# Refining a minibinder against a polyketide cyclase

The target, a polyketide cyclase from Gammaproteobacteria: MPAQMQHSIDIARSPAEVYAFITQPWHWHHWHPSSRSARALVSELAVGDSFDEEIVVQPLAPLPPSLHRETHYQVLAAAPGQHWLCRGQMRDGWLEIRYQLQPSVVGTRLTRTLTFDVGGITRLMMPLLRRRQRLLSPVALSNLKSLLEAG

The starting binder, 76 residues long: PPSYYTIEELREAIRLFERIRRVARRRRRRRRRDDDDADADAADADAYDLELIEKARRSIYYLRRALRELQRRQQQ

Predicted complex (target, then binder):
């Protein structure tokens, strides 16, 4: 069974500002603890565009062992200021990230949905991976809020 | 009592990584018996399993260390 989790946060910036930043994966390492780097050939990612990301997960945090994953993504949906969806493939699994943005009194209500699955031997690690990402996802959104509101 | 993992969680995680190591080692042994010197996919699969074995070894080491420390604290 794939893992799925959803978290929301209010950000004191317009939906257009939030959308523009969160859809640039080369900036994800500034706010998401599992993102080490990302690269794309285009500066604006629309439906059908692709990008790559190096993901580093520490499933036993705070213990040192880590997993490094190279992930190739395609953008599946893009409606500026409203929603964005990408799907990433890695050797032994996949993930999807969906962003949904709604105007709010403070600026934007951002909802992030993470869905992922792993196969083969790595599937045995799913309980640890699910637990780790459930802990990290609200932290990542809190970091994003702080970063955008400071600028 | 403040602990990031329970004793039971640490023991279950150790068993998990022991199983990962066993399965990866068995897959490597089967490939060596099949004599796959001319197959690049087999070499890639072998490298992947070696990485899993090493990750499992490191994970077990740190988990056992954490388990011993937690057990000591509960005796005090």
């Amino acid at each position: 069974m794939p893992a799925q989790m959803q978290h929301s946060i209010d950000i004191a910036r317009s939906p257009a500002e939030v959308y523009a930043f969160i859809t640039q994966p080369w900036h994800w390492h500034h706010w998401h603890p599992s993102s080490r780097s990302a690269r794309a050939l285009v500066s604006e990612l629309a439906v059908g565009d692709s990008f790559d990301e190096e993901i580093v997960v520490q499933p036993l945090a705070p213990l040192p062992p880590s997993l490094h994953r190279e992930t190739h993504y395609q953008v599946l949906a893009a409606a500026p200021g409203q929603h964005w969806l990408c799907r990433g493939q890695m050797r032994d699994g996949w993930l999807e990230i969906r962003y949904q943005l709604q105007p709010s009194v403070v600026g934007t209500r951002l909802t992030r949905t993470l869905t992922f699955d792993v196969g083969g031997i790595t599937r045995l690690m799913m309980p640890l991976l699910r637990r780790r990402q459930r802990l990290l996802s609200p932290v990542a959104l809190s970091n994003l809020k702080s970063l955008l509101e400071a600028g | 009592p403040p602990s990031y993992y329970t004793i039971e969680e640490l023991r279950e995680a150790i068993r998990l990584f022991e199983r990962i190591r066993r399965v990866a080692r068995r897959r490597r042994r089967r490939r060596r018996r099949d004599d796959d010197d001319a197959d690049a996919d087999a070499a890639d699969a072998d490298a992947y399993d070696l990485e899993l074995i090493e990750k499992a070894r490191r994970s077990i080491y740190y988990l056992r260390r954490a388990l011993r420390e937690l057990q000591r604290r509960q005796q005090q």

The target site combined a hydrophobic helical surface (Ile121, Leu124, Met125, Leu128) with a proline-rich loop from Pro59 to Ser66, flanked by Arg69, Arg91, Asp92 and Arg131. The binder's first helix lay mainly against the helical surface, while its second reached the loop and Arg91.

Nothing here was made or tested; all structures and binding effects were computed. Each mutant was built from the working design, the best so far, and replaced it only if predicted to be better.

## 1. F17S, V23G, Y48K

Between the working design and the F17S, V23G, Y48K mutant, the better predicted binder was the working design, by far. Binder Phe17 had packed against target Leu60, Met125 and Leu128, Val23 against target Ile121, and Tyr48 against target Arg91. The mutant could not be placed reliably, so the responsible change remained unclear.

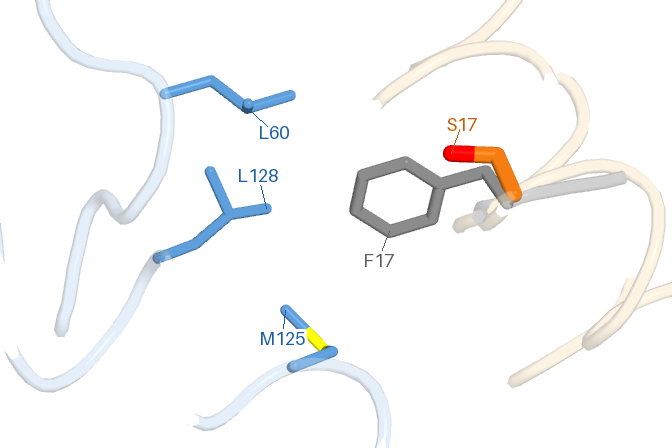
F17S overlaid on the earlier design's pose, with the old side chain gray, the new one orange and target Leu60, Met125 and Leu128 blue. The close-ups each come from a single predicted structure, whose polar contacts are dashed; a bond that most other predictions lack is treated as absent in the text.

## 2. Y5F, A24I, L63M

Swapping in Y5F, A24I and L63M left a weaker predicted binder. Without its hydroxyl, binder residue 5 lost hydrogen bonds to the backbone of target Leu60 and Ala61. Binder Met63 no longer reached target Leu63. These losses perhaps outweighed binder Ile24's new packing on target Ile121.

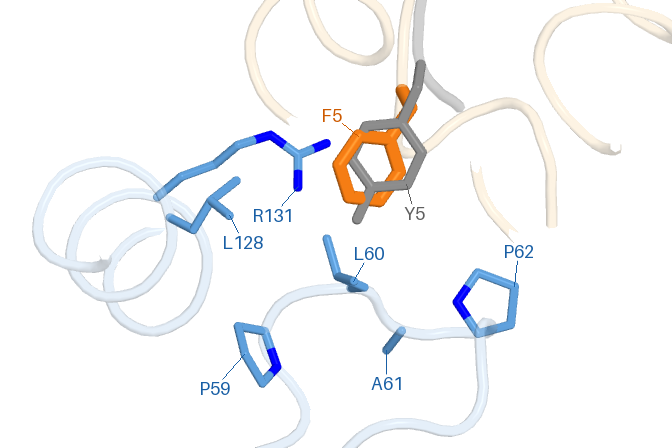
Y5F with target Leu60, Ala61 and Arg131.

## 3. A13F, L16I

The A13F, L16I mutant looked like an improvement in the predictions and became the working design. Binder Ala13 had made no lasting contact, whereas Phe13 reached target Leu60 and Leu128. Binder Ile16 kept target Leu124 but released Leu128. The ring plausibly covered exposed hydrophobic surface, though neither change was tried alone.

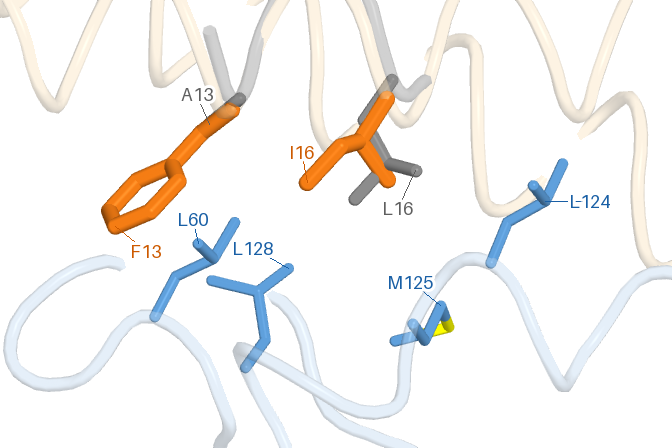
A13F and L16I with target Leu60, Leu124, Met125 and Leu128.

## 4. Y48M, L63M

The binder was altered by Y48M and L63M, and its modelled grip loosened greatly. Binder Tyr48 had packed on target Arg91 and Asp92 and hydrogen-bonded to Asp92 and Thr122; methionine, lacking ring and hydroxyl, kept none of this. Binder Met63 again missed target Leu63. Either loss could have mattered.

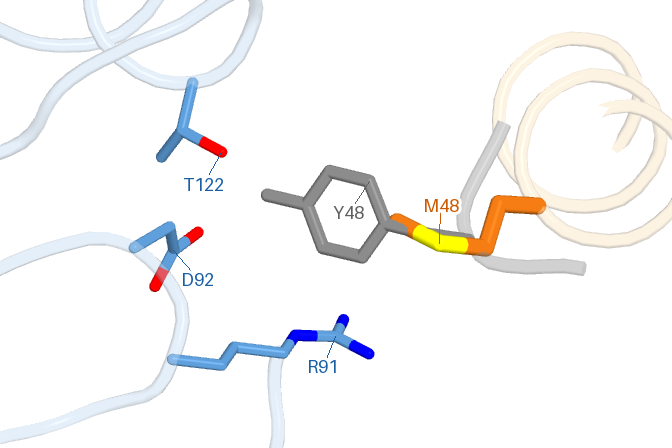
Y48M with target Arg91, Asp92 and Thr122.

## 5. E8P, V23A

With E8P and V23A, predicted affinity was higher, and both changes were kept. Binder residue 8, early in the first helix, had no stable target contact in either form, and Ala23 met target Ile121 as valine had. Alanine favors helices, but the contacts did not explain the gain.

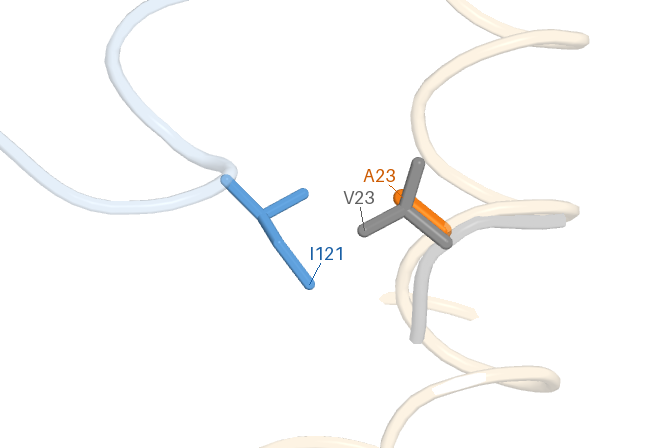
V23A with target Ile121.

## 6. P2S, K55F

Engineered into the working design, P2S and K55F roughly preserved predicted binding. Binder residue 2 stayed off the target. Binder Phe55 traded lysine's hydrogen bond to the target Ser66 backbone for packing across Pro59, Pro65, Ser66, Leu67 and Met125. Losses elsewhere, including binder Asp44's salt bridge to target Arg91, may have offset this.

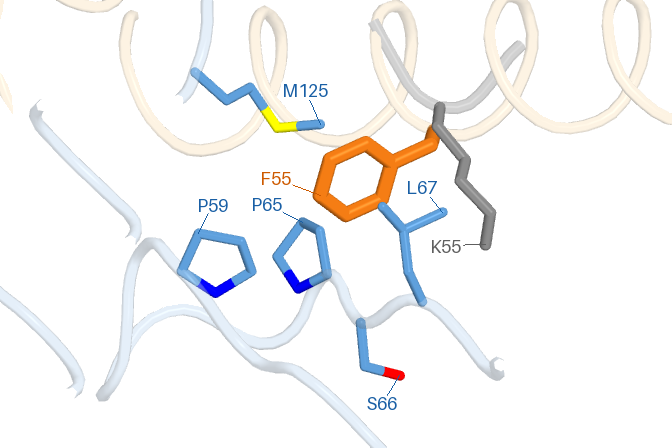
K55F with target Pro59, Pro65, Ser66, Leu67 and Met125.

## 7. S3G, Y48H, K55F

Of the working design and the S3G, Y48H, K55F mutant, the better predicted binder was the mutant, which took over. Binder Phe55 packed as in mutant 6, and binder Glu51 paired with target Arg69, as it also had there. Binder His48 packed on target Arg91 and Asp92 without tyrosine's hydrogen bond, while Gly3 made no contact. This time the Asp44 salt bridge survived, possibly letting the new packing pay off.

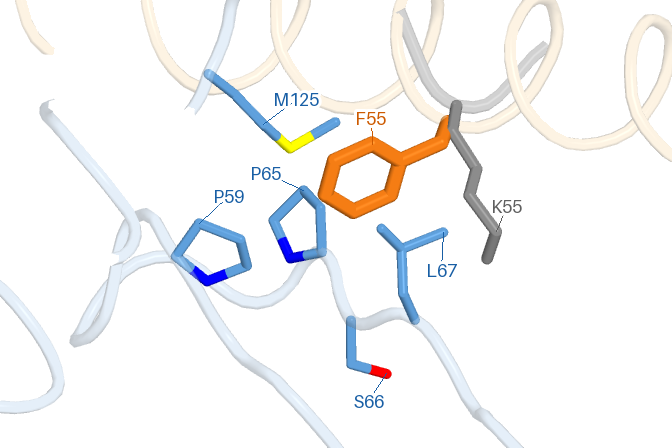
K55F with target Pro59, Pro65, Ser66, Leu67 and Met125.

## 8. P2S, A38G

Introducing P2S and A38G left a predicted binder of about equal strength. Both positions lay in binder loops and held no target contact before or after.

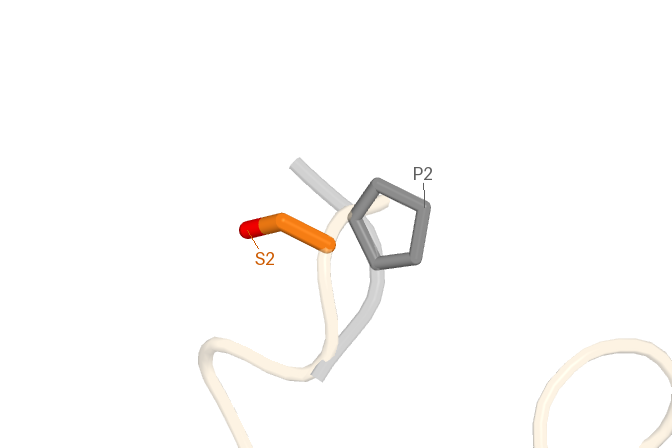
P2S, with no target residue close enough to draw.

## 9. F17A, D37L

The F17A, D37L mutant looked like a wash in the predictions. Binder Ala17 gave up all packing on target Leu60, Met125 and Leu128, and Leu37 stayed clear of the target. Binder Phe13 and Phe55 perhaps covered that surface well enough, helped by a new salt bridge from binder Asp41 to target Arg91.

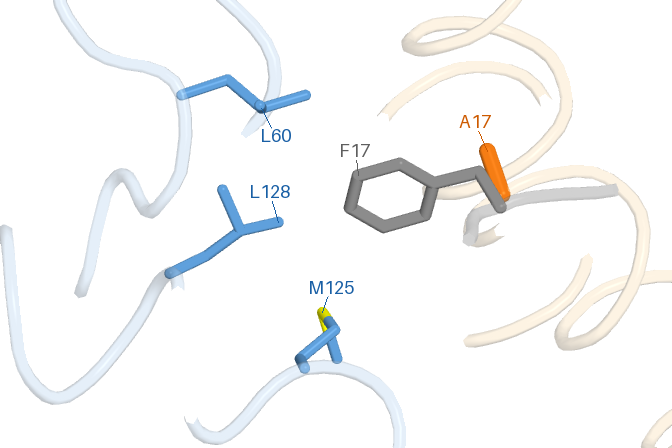
F17A with target Leu60, Met125 and Leu128.

## 10. P2S, L70A

After P2S and L70A, the modelled grip stayed about as it was. Like residue 2, binder residue 70 in the second helix had no persistent target contact to lose.

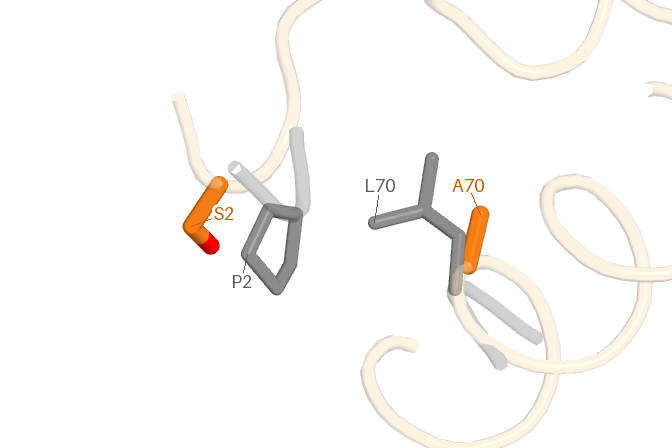
P2S and L70A, with no target residue close enough to draw.

## 11. F17W, A45L, R58W

With F17W, A45L and R58W, predicted affinity was lower. Binder Trp17 kept phenylalanine's partners, but binder Phe55 lost target Met125, possibly through crowding. Binder Trp58 only grazed target Pro65, where arginine had packed, and Leu45 lost alanine's faint contact with target Arg91.

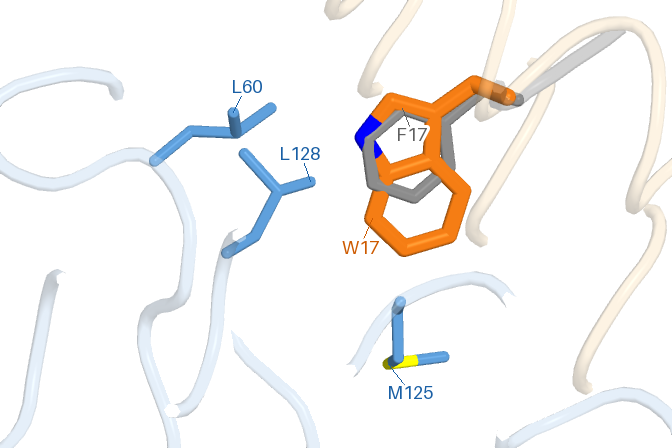
F17W with target Leu60, Met125 and Leu128.

## 12. P2S, I20V, D34N

Built into the working design, P2S, I20V and D34N roughly maintained predicted binding. The shorter binder Val20 held target Ile121 and Leu124 but lost Met125, which binder Ile16 picked up, perhaps compensating. The other changes lay outside the interface.

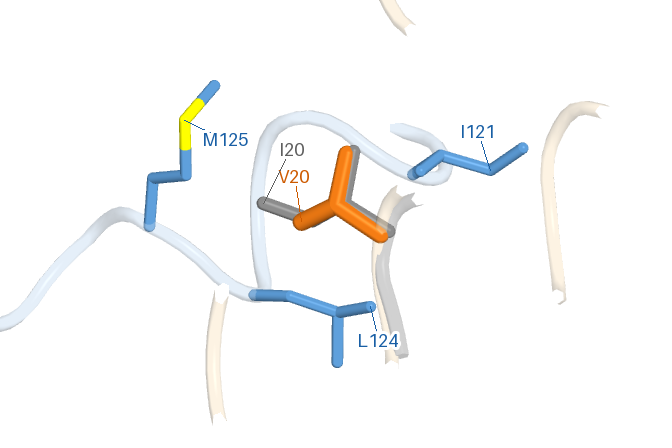
I20V with target Ile121, Leu124 and Met125.

## 13. P2S, R19A

Between the working design and the P2S, R19A mutant, neither was the clearly better predicted binder. Binder Arg19 had rested on target Leu124, which alanine merely brushed. That contact seemed dispensable, with binder Ile16 again reaching target Met125.

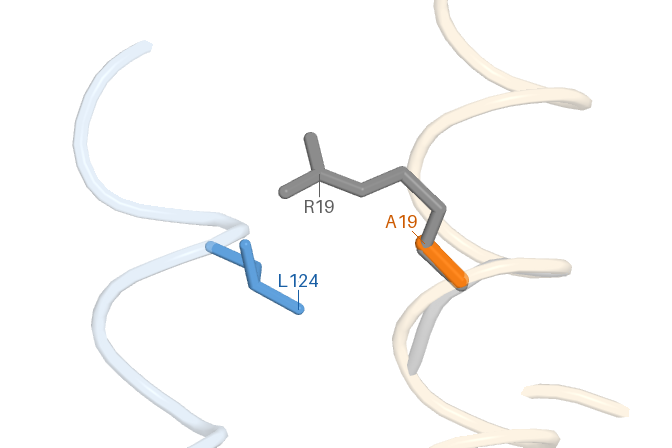
R19A with target Leu124.

## 14. P2S, I20V

Swapping in P2S and I20V left predicted strength about the same. Target Met125 again passed from binder residue 20 to Ile16. Binder Glu9 also lost its salt bridge to target Arg131, at no apparent cost.

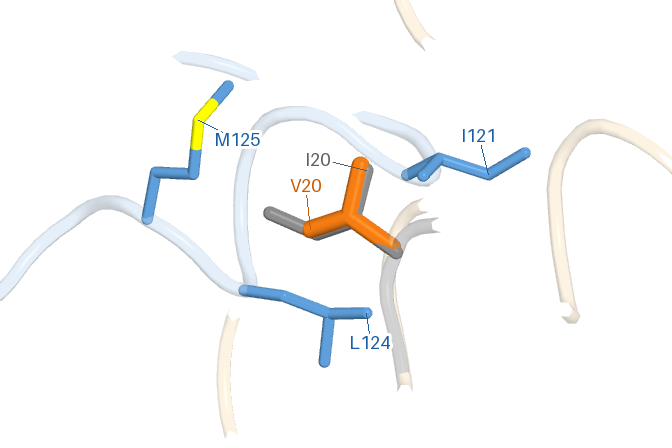
I20V with target Ile121, Leu124 and Met125.

## 15. F17M, R19A

The F17M, R19A mutant looked no better or worse in the predictions. Binder Met17 kept target Leu60 and Met125 but not Leu128. As Ala19 withdrew from target Leu124, binder Ile16 packed there, suggesting that neighbors could share this hydrophobic surface.

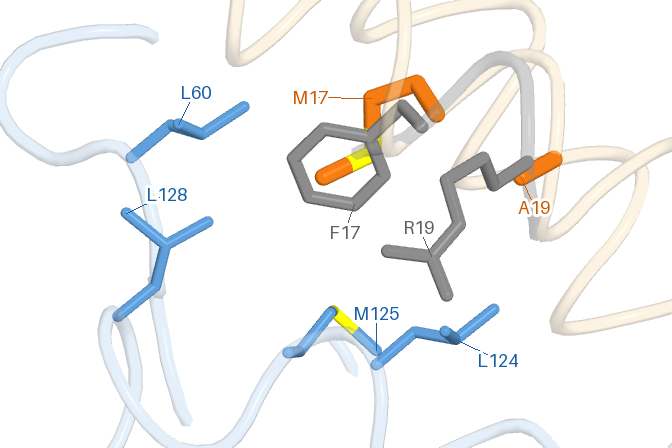
F17M and R19A with target Leu60, Leu124, Met125 and Leu128.

## 16. F13Y, A24V

The binder received F13Y and A24V, and its modelled grip was essentially unchanged. Binder Tyr13 kept the ring's packing and added a hydrogen bond to target Arg131. Binder Val24 gained packing on target Ile121 while binder Leu52 lost it, so the exchanges may have balanced.

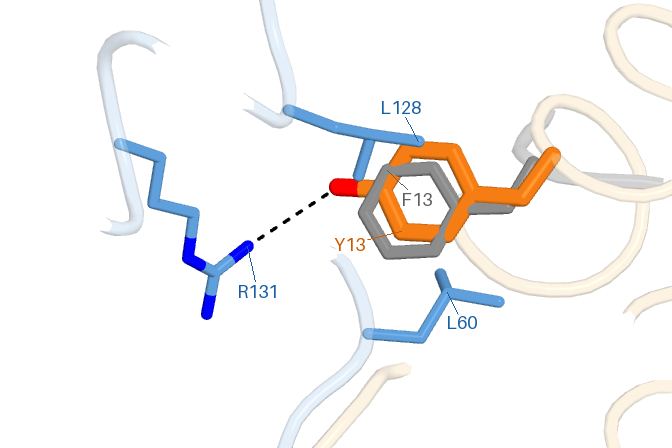
F13Y with target Leu60, Leu128 and Arg131.

## 17. I20W, R27L, F55I

With I20W, R27L and F55I, predicted affinity was far lower. Binder Ile55 retained only target Leu67, and binder Glu51 lost its salt bridge to target Arg69. Binder Leu27 scarcely reached target Ile121, where arginine had packed. Binder Trp20 kept isoleucine's partners and hydrogen-bonded to the Ile121 backbone. Lost packing at residue 55 was a plausible cause, but was not isolated.

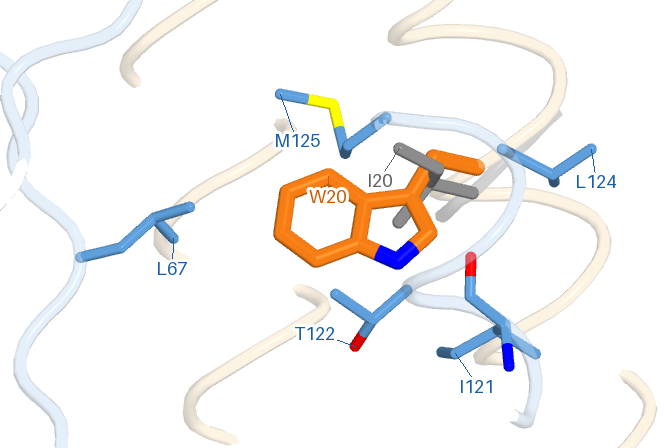
I20W with target Ile121, Leu124 and Met125.

## The final design and what the target wants

Mutant 7 was the best overall, carrying S3G, E8P, A13F, L16I, V23A, Y48H and K55F. It was predicted to bind far better than the start, with a confidently modelled interface.

Its sequence: PPGYYTIPELREFIRIFERIRRAARRRRRRRRRDDDDADADAADADAHDLELIEFARRSIYYLRRALRELQRRQQQ

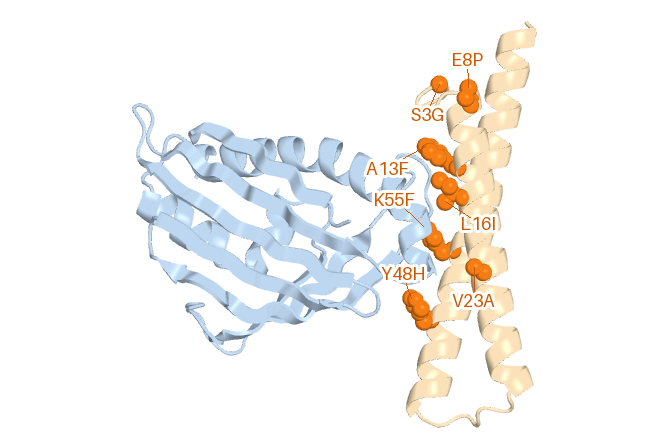
The final complex, with the target pale blue, the binder pale orange and side chains that differ from the start as orange spheres.

The predictions favored broad hydrophobic coverage: phenylalanine or tyrosine at binder position 13 against target Leu60 and Leu128, isoleucine or valine at 20 against Ile121 and Leu124, and phenylalanine at 55 between the target's loop and Met125. With these in place, binder positions 17 and 19 tolerated alanine.

Around that patch, they favored binder Tyr5 bonding to the loop backbone, binder Leu63 against target Leu60 and Leu63, histidine or tyrosine at binder position 48 beside target Arg91 and Asp92, and acidic side chains facing target Arg69 and Arg91.

Predicted binding fell in mutants that removed the ring at binder position 48 or 55, dropped the Tyr5 hydroxyl, put methionine at 63, or placed tryptophan at 17, 20 or 58. Each came with other changes, so these were cautions rather than proven causes.